# Mutating a minibinder against a DUF424 protein

The target is a DUF424 domain-containing protein from Nitrososphaerota, possibly one domain of it: MSYWMKMHRSLTGEVVVAVCDSELLGLRLRVRDGYEVSVSPDFYMGRVVDWEGVKRAMEGATIINLLGNDVVSRAISEGLVCESACIEVGGIKHVQLFR

The starting design is a 91-residue helical minibinder: QRILALSREAAERVVDEVMRELGYSEEDRREAVRDVIEALREAAERGGERSLLRRMIAILTRGALGSSLLKRPGWLENVQEIFDRLAEAAQ

Predicted structure:
Amino acid sequence: MSYWMKMHRSLTGEVVVAVCDSELLGLRLRVRDGYEVSVSPDFYMGRVVDWEGVKRAMEGATIINLLGNDVVSRAISEGLVCESACIEVGGIKHVQLFR
Amino acid sequence: QRILALSREAAERVVDEVMRELGYSEEDRREAVRDVIEALREAAERGGERSLLRRMIAILTRGALGSSLLKRPGWLENVQEIFDRLAEAAQ
């Protein structure tokens, strides 16, 4: 399984790790009639990683943004997030972890 | 916390000014000024242990897949600059 992952860092120590399932990049998710959200390459398209790469990046993150049924299910299965904390964006699971 | 003493209008003016200095277009600024002010307000209302800035960043990134603020390199530094300028204006 592979994911797009991008790290957004500031000089003052903020680290946002954005991860999406690889097949989602660039898609438009229909949230409701008249509203779409784009799975933005500017936010998610850094490099392609496997799950171990995701976990390694998360160790230093202050905010972790996960989008995708695969990556979110994997995070649930490893006890990193509760299923009840997840929402859906256009039928796709999404969760943020705030450290 | 002094940021919260600013009127909505004063805060909007500061955000717009800083974004203009950072090179955002007028169209991008209209969209992003609203996003920033709403994120700041929500961060303040929710409270929590983390700094107001970190809570604001978390809100800006939550479902903000289309925000013009996030669609350029260096957006995180730009958010920090906006926050610092708001804090300064609230003195």

The binder's third helix lies across the target's strands, meeting E14, I63, Q96 and F98. The loop after it reaches the target's V37 and Y44, and the fourth helix rests against target residues H8 to T12. All structures and effects described here are computed predictions of the interface, not measurements.

Step 1. L70Y replaces a binder loop leucine that only grazes the target's D42 and F43. The mutation is a predicted loss for binding. The tyrosine does settle against F43, but the binder's R50 loses target F98 and its A58 loses target I63. The larger ring may gain its contact by shifting the rest of the binder.

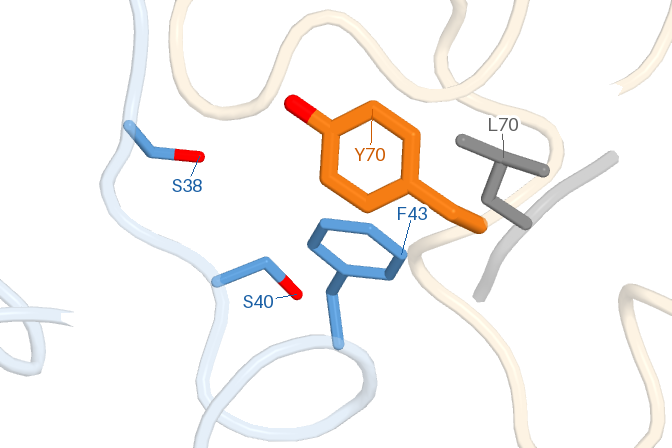
L70Y near target S38, S40 and F43, with the old side chain gray, the new one orange and target residues blue. Throughout, dashed lines are the polar contacts of just the one model drawn; the text counts only contacts that most of the models share.

Step 2. K71R changes a loop lysine that brushes the target's S40 and D42. The arginine form is predicted to perform on a par with the starting design. It keeps the positive charge and stays just as peripheral, which probably explains the tie.

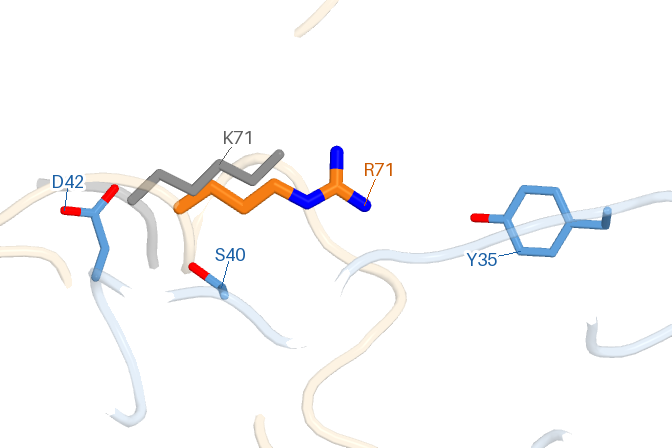
K71R near target Y35, S40 and D42.

Step 3. L65M, L70K and E77F come together. The binder's L65 sits against target V37 and Y44, while its L70 skims D42 and F43, and its E77 skims R9. Predicted affinity falls sharply. The variant has no reliable docked position, so the loss cannot be traced to one mutation.

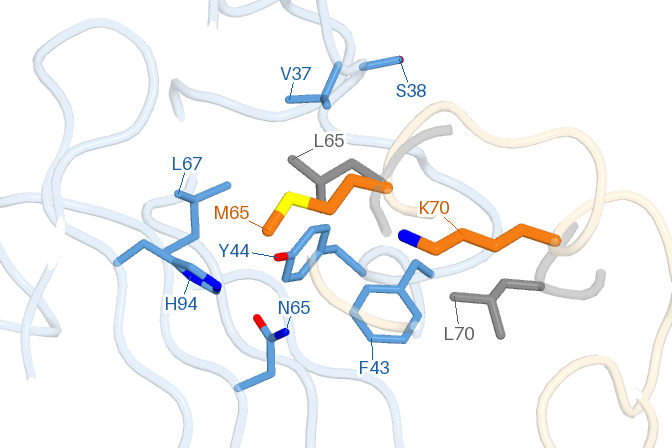
L65M and L70K near target V37, F43, Y44 and L67.

Step 4. R50M, I57Y and W75T alter three contact points: R50 hydrogen-bonds to the backbone of target F98 and R99, I57 lies against target E14 and I63, and W75 touches target H8 and F43. Modelled binding deteriorates greatly, and the binder's placement becomes uncertain. Losing a charge and a large ring could both matter, but their effects are not separated.

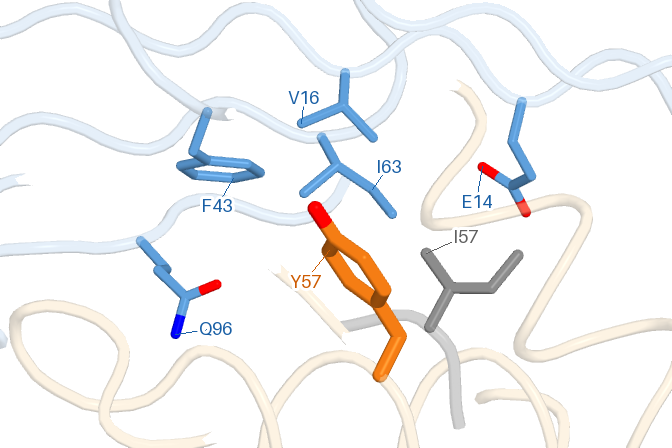
I57Y near target E14, V16 and I63.

Step 5. L70M, W75L and N78Y replace the peripheral L70, the tryptophan hydrogen-bonded to target H8, and an asparagine with no lasting contact. With these present, the binder's hold is expected to loosen greatly, and no dependable complex emerges. Leucine cannot make the bond to H8; since step 4 also removes W75, its loss is a suspect, though unproven.

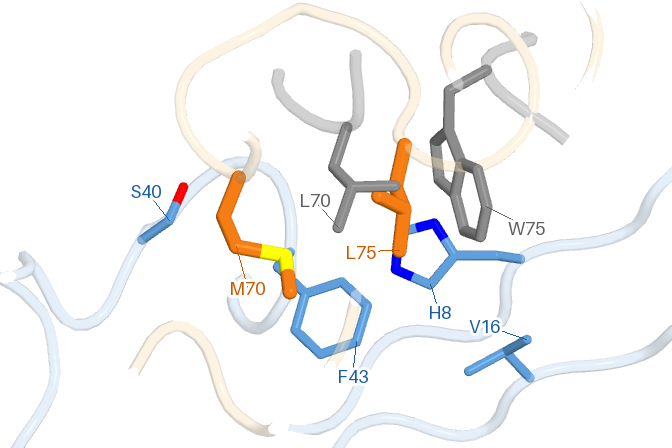
W75L and L70M near target H8, V16, S40 and F43.

Step 6. R62Q changes a loop arginine that hardly reaches the target's Q96. This is a predicted gain for binding, and the variant becomes the best design so far. The glutamine nestles against Q96, and the binder's L65 adds a contact with target F43. A shorter, neutral side chain may let this version of the loop sit closer.

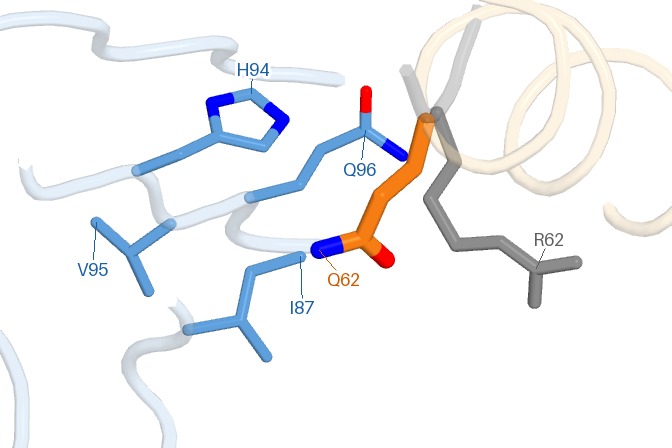
R62Q near target I87, H94 and Q96.

Step 7. R55K, I57Y and L65F replace residues resting on target F98, on E14 and I63, and on V37, F43 and Y44, respectively. This form is predicted to perform far better than the best design so far, and all three mutations are carried forward. K55 keeps target F98, Y57 keeps E14, and F65 extends its predecessor's contacts to L67. The binder's R54 gains hydrogen bonds to the backbone of target T62 and R99, although its Q80 loses the bond to target T12. Phenylalanine plausibly fills the hydrophobic patch more fully, but the credit belongs to the trio. Evidently I57Y, also in step 4, can be accommodated.

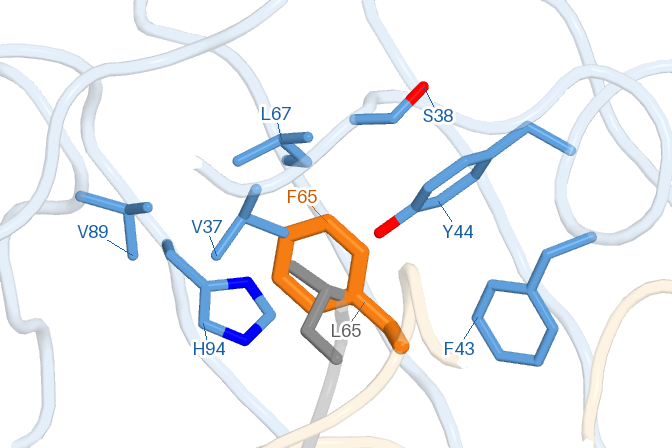
L65F near target V37, F43, Y44 and L67.

Step 8. K55R and Q62R restore two original arginines, and R72K changes a loop residue with no regular target contact. Beforehand, K55 touches target F98, and Q62 touches Q96 and bonds to it through the backbone. Predicted affinity rises, making this the best design so far. R55 keeps F98, K72 stays clear of the target and R62 makes only glancing contacts. The binder's G63 gains backbone hydrogen bonds to target Y44 and N65, and its A64 meets V37, while F65 retains only F43. The new bonds may outweigh the lost packing. Set beside step 6, this suggests that the preference at binder position 62 depends on its surroundings.

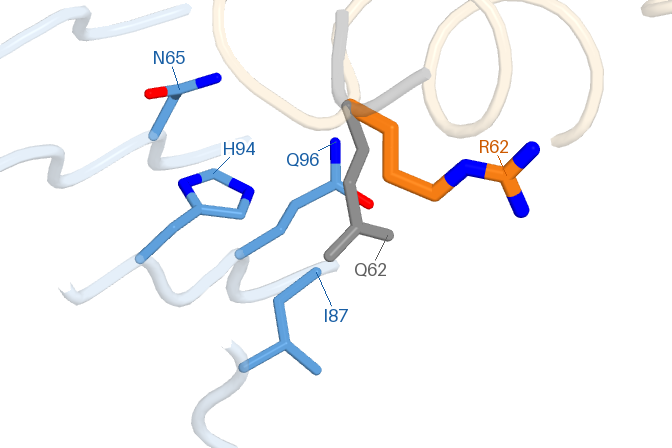
Q62R near target N65, H94 and Q96.

Step 9. A58M enlarges a third-helix alanine that touches target F98 and bonds through its backbone to Q96. Modelled binding deteriorates greatly. Methionine keeps both contacts and adds packing with Q96, but the binder's R50 loses its hydrogen bonds to target F98 and R99, and its G63 loses the one to target N65. The extra bulk probably props the helix away from the surface.

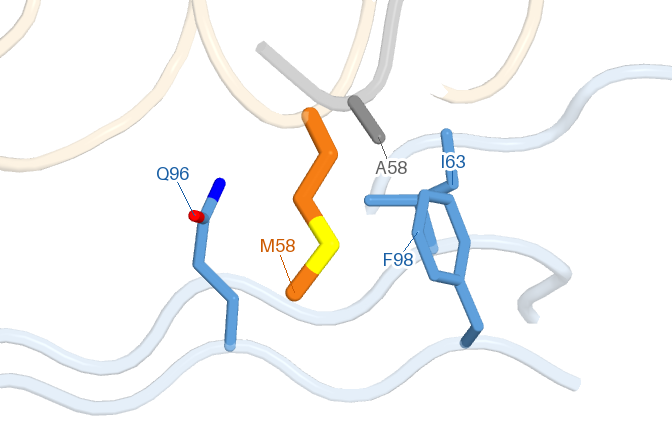
A58M near target I63, Q96 and F98.

Step 10. T61M, G63I and F65E target the end of the third helix and the following loop. T61 bonds to target N65 and Q96, G63 to target Y44, N65 and H94, and both T61 and F65 touch F43. The hold is expected to loosen greatly, with no trustworthy placement. Removing a hydroxyl, restricting a glycine backbone and putting charge beside an aromatic ring are all possible causes.

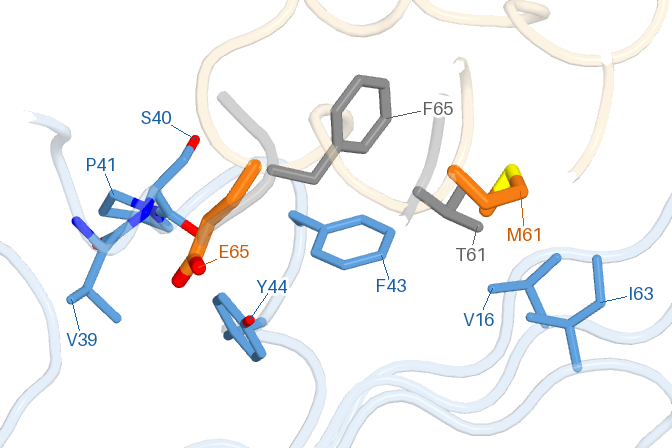
T61M and F65E overlaid on the earlier design's pose, near target V16, F43, Y44 and I63.

Step 11. T61E, F65L and K72R replace that same threonine, the phenylalanine on target F43 and a lysine away from the interface. Together they are a large predicted loss, again without a reliable complex. The binder has worked with L65 and R72 before, so suspicion falls on T61E, which puts a charge into a snug site, though it is not tested alone.

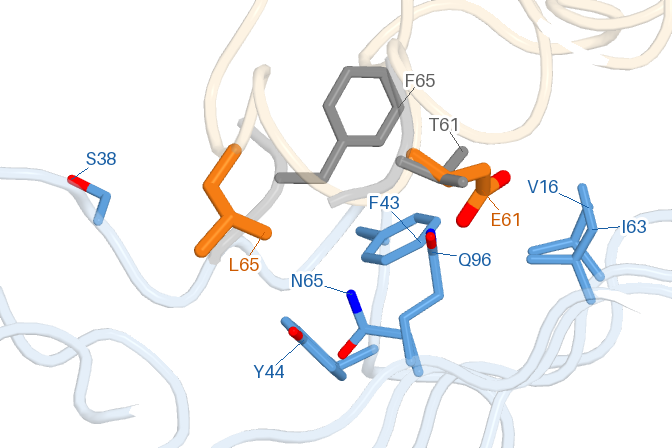
T61E and F65L overlaid on the earlier design's pose, near target F43, Y44, N65 and Q96.

Step 12. R50L, L70A and E77S shorten three side chains. R50 engages target F98 and R99, L70 now rests on D42 and F43, and E77 lies against S10 and L11. This form is predicted to perform far worse than the best design so far. L50 keeps only F98, A70 only D42 and S77 only L11, and the binder's R54 and R55 both leave target F98. A few contacts appear elsewhere, but apparently too few to offset the thinner packing.

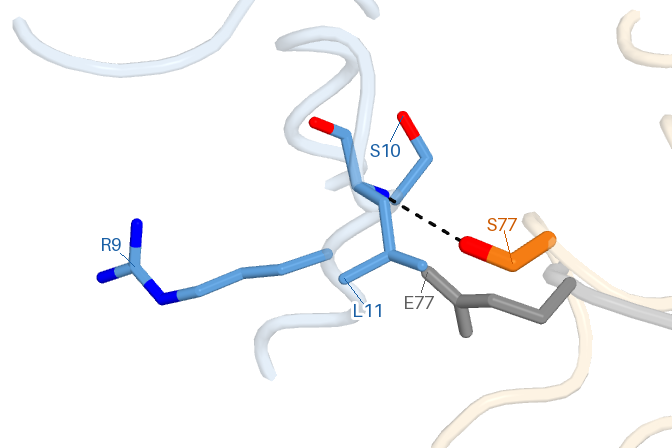
E77S near target R9, S10 and L11.

Step 13. R50K alone replaces the arginine that lies against target F98 and R99 and bonds to their backbone. Predicted affinity stays level, and the arginine is retained. Lysine keeps the packing without the hydrogen bonds, suggesting that length and positive charge suffice beside the target's C-terminus.

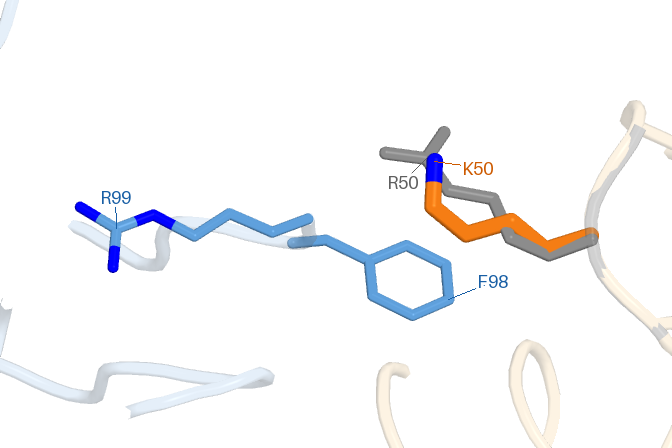
R50K near target F98 and R99.

Step 14. F65L, L70V and L76I exchange hydrophobic residues that contact target F43, D42 and F43, and H8 to S10, respectively. Modelled binding deteriorates. I76 keeps the same partners, but L65 merely grazes target Y35 and V70 hardly reaches F43. Despite some new contacts nearby, the binder's R54 loses its bond to target T62, and its G63 the bond to Y44. The altered shapes may reseat the loop less favorably.

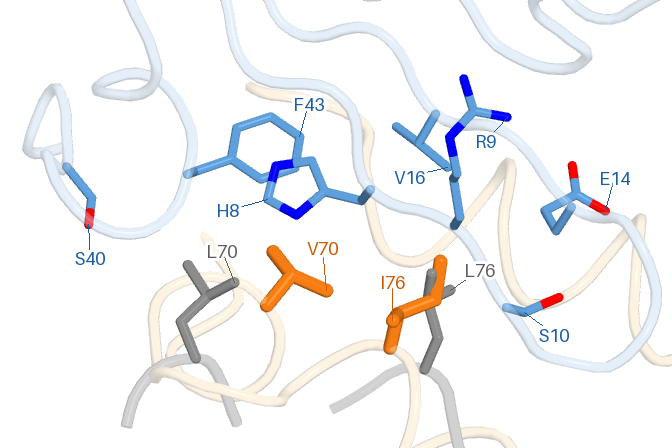
L76I and L70V near target H8, R9, S10 and F43.

Step 15. R54E reverses the charge of an arginine that forms a salt bridge with target E14, touches F98 and bonds to the backbone of target T62. The hold is expected to loosen greatly, and the binder finds no convincing position. Two carboxylates now face each other, so repulsion probably replaces attraction.

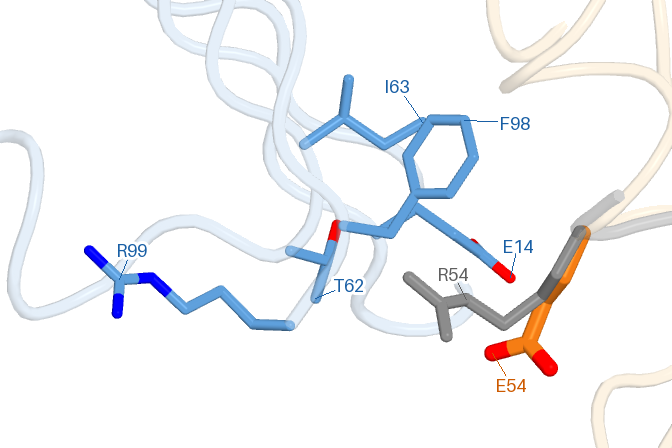
R54E near target E14, T62 and F98.

Step 16. R54M gives the same salt-bridging position a long, neutral side chain. It is a large predicted loss for binding. Methionine fits against target E14, T62 and I63 but makes no salt bridge, and the binder's R50 and G63 also lose hydrogen bonds. With step 15, this implies that avoiding repulsion is not enough: the site seems to need arginine's charge and hydrogen bonding.

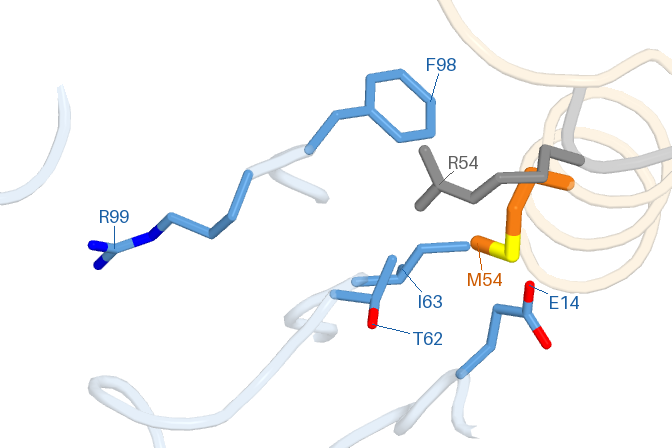
R54M near target E14, T62 and I63.

Step 17. R62H replaces the arginine that skims target N65, H94 and Q96. The histidine form is predicted to perform worse than the best design so far. It sits against H94 and Q96, and the binder's F65 regains target V37, Y44 and L67. However, the binder's R54 loses its packing with E14 and its bond to target T62, and its G63 loses the bond to Y44. This roughly reverses the trade in step 8, again suggesting that those hydrogen bonds outweigh the extra packing.

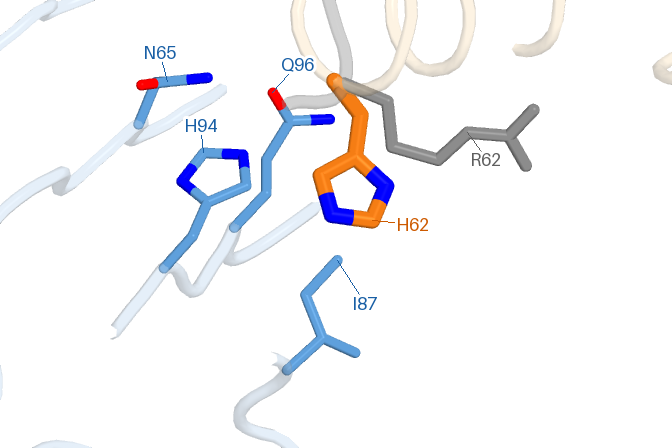
R62H near target N65, H94 and Q96.

Step 18. Y57F, L76Y and Q80R change the tyrosine on target E14, the leucine on H8 to S10, and a glutamine just reaching T12. Predicted affinity falls steeply, leaving no credible docked arrangement. A tyrosine at binder position 76 might crowd the target's strand, but the other two mutations cannot be cleared.

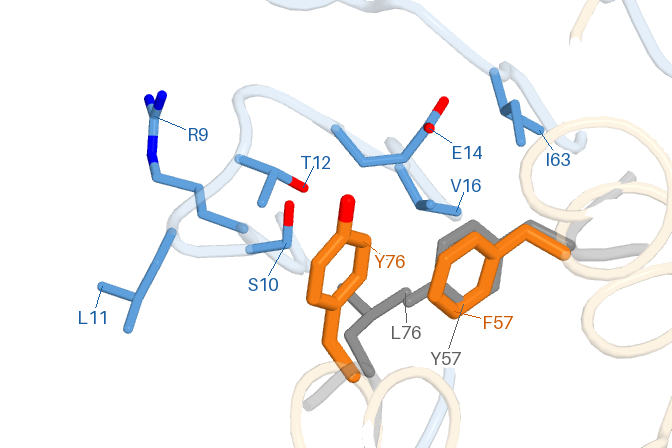
L76Y and Y57F overlaid on the earlier design's pose, near target R9, S10, T12 and E14.

Step 19. L76I, previously combined with others in step 14, now replaces the leucine on target H8, R9 and S10 by itself. Modelled binding deteriorates. Isoleucine touches the same residues, yet the binder's G63 loses its bonds to target Y44 and N65, and F65 takes over target V37 from A64. Branching nearer the backbone may tilt the helix, although the local contacts do not explain the loss.

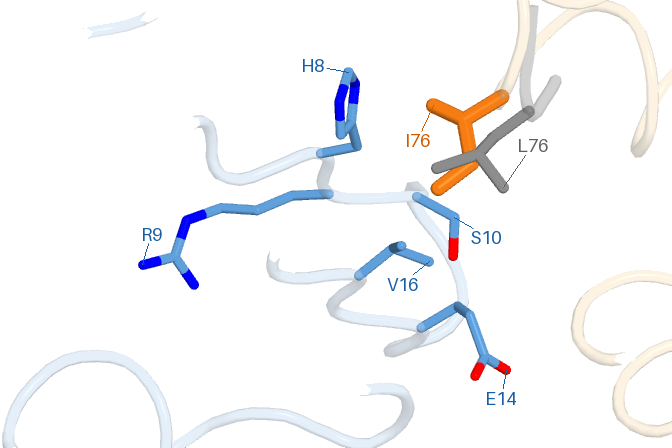
L76I near target H8, R9 and S10.

The best design overall comes from step 8. It differs from the start by I57Y, L65F and R72K, and is predicted to bind far better, with a confidently modelled interface: QRILALSREAAERVVDEVMRELGYSEEDRREAVRDVIEALREAAERGGERSLLRRMYAILTRGAFGSSLLKKPGWLENVQEIFDRLAEAAQ

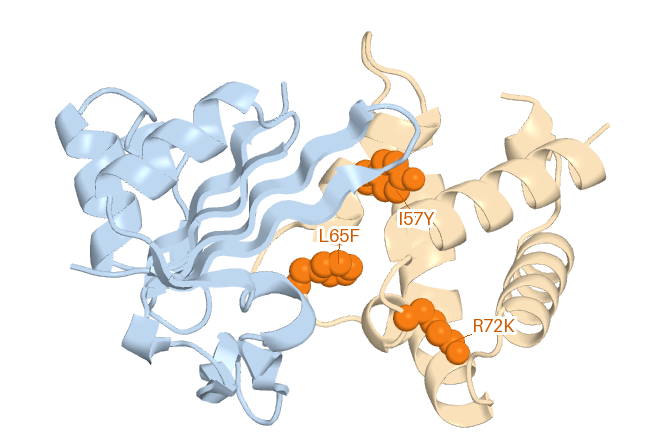
The final complex, with the target pale blue, the binder pale orange and side chains that differ from the start as orange spheres.

The predictions favor a binder with arginine at position 54 to pair with target E14, and a long, positive side chain at 50 beside target F98 and R99. They favor a small residue at binder position 58, and keeping T61 and G63, which hydrogen-bond to the target around Y44, N65, H94 and Q96. Aromatic residues at binder positions 57 and 65 suit target E14 and F43, though their benefit appears only in combination. On the fourth helix, leucine is preferred at 76 against target H8 to S10, and W75 seems worth keeping for its bond to H8. The changes to avoid are removing or reversing the charge at 54, adding bulk at 58 or 70, and gaining local packing at the expense of the hydrogen bonds made by the binder's R54 and G63.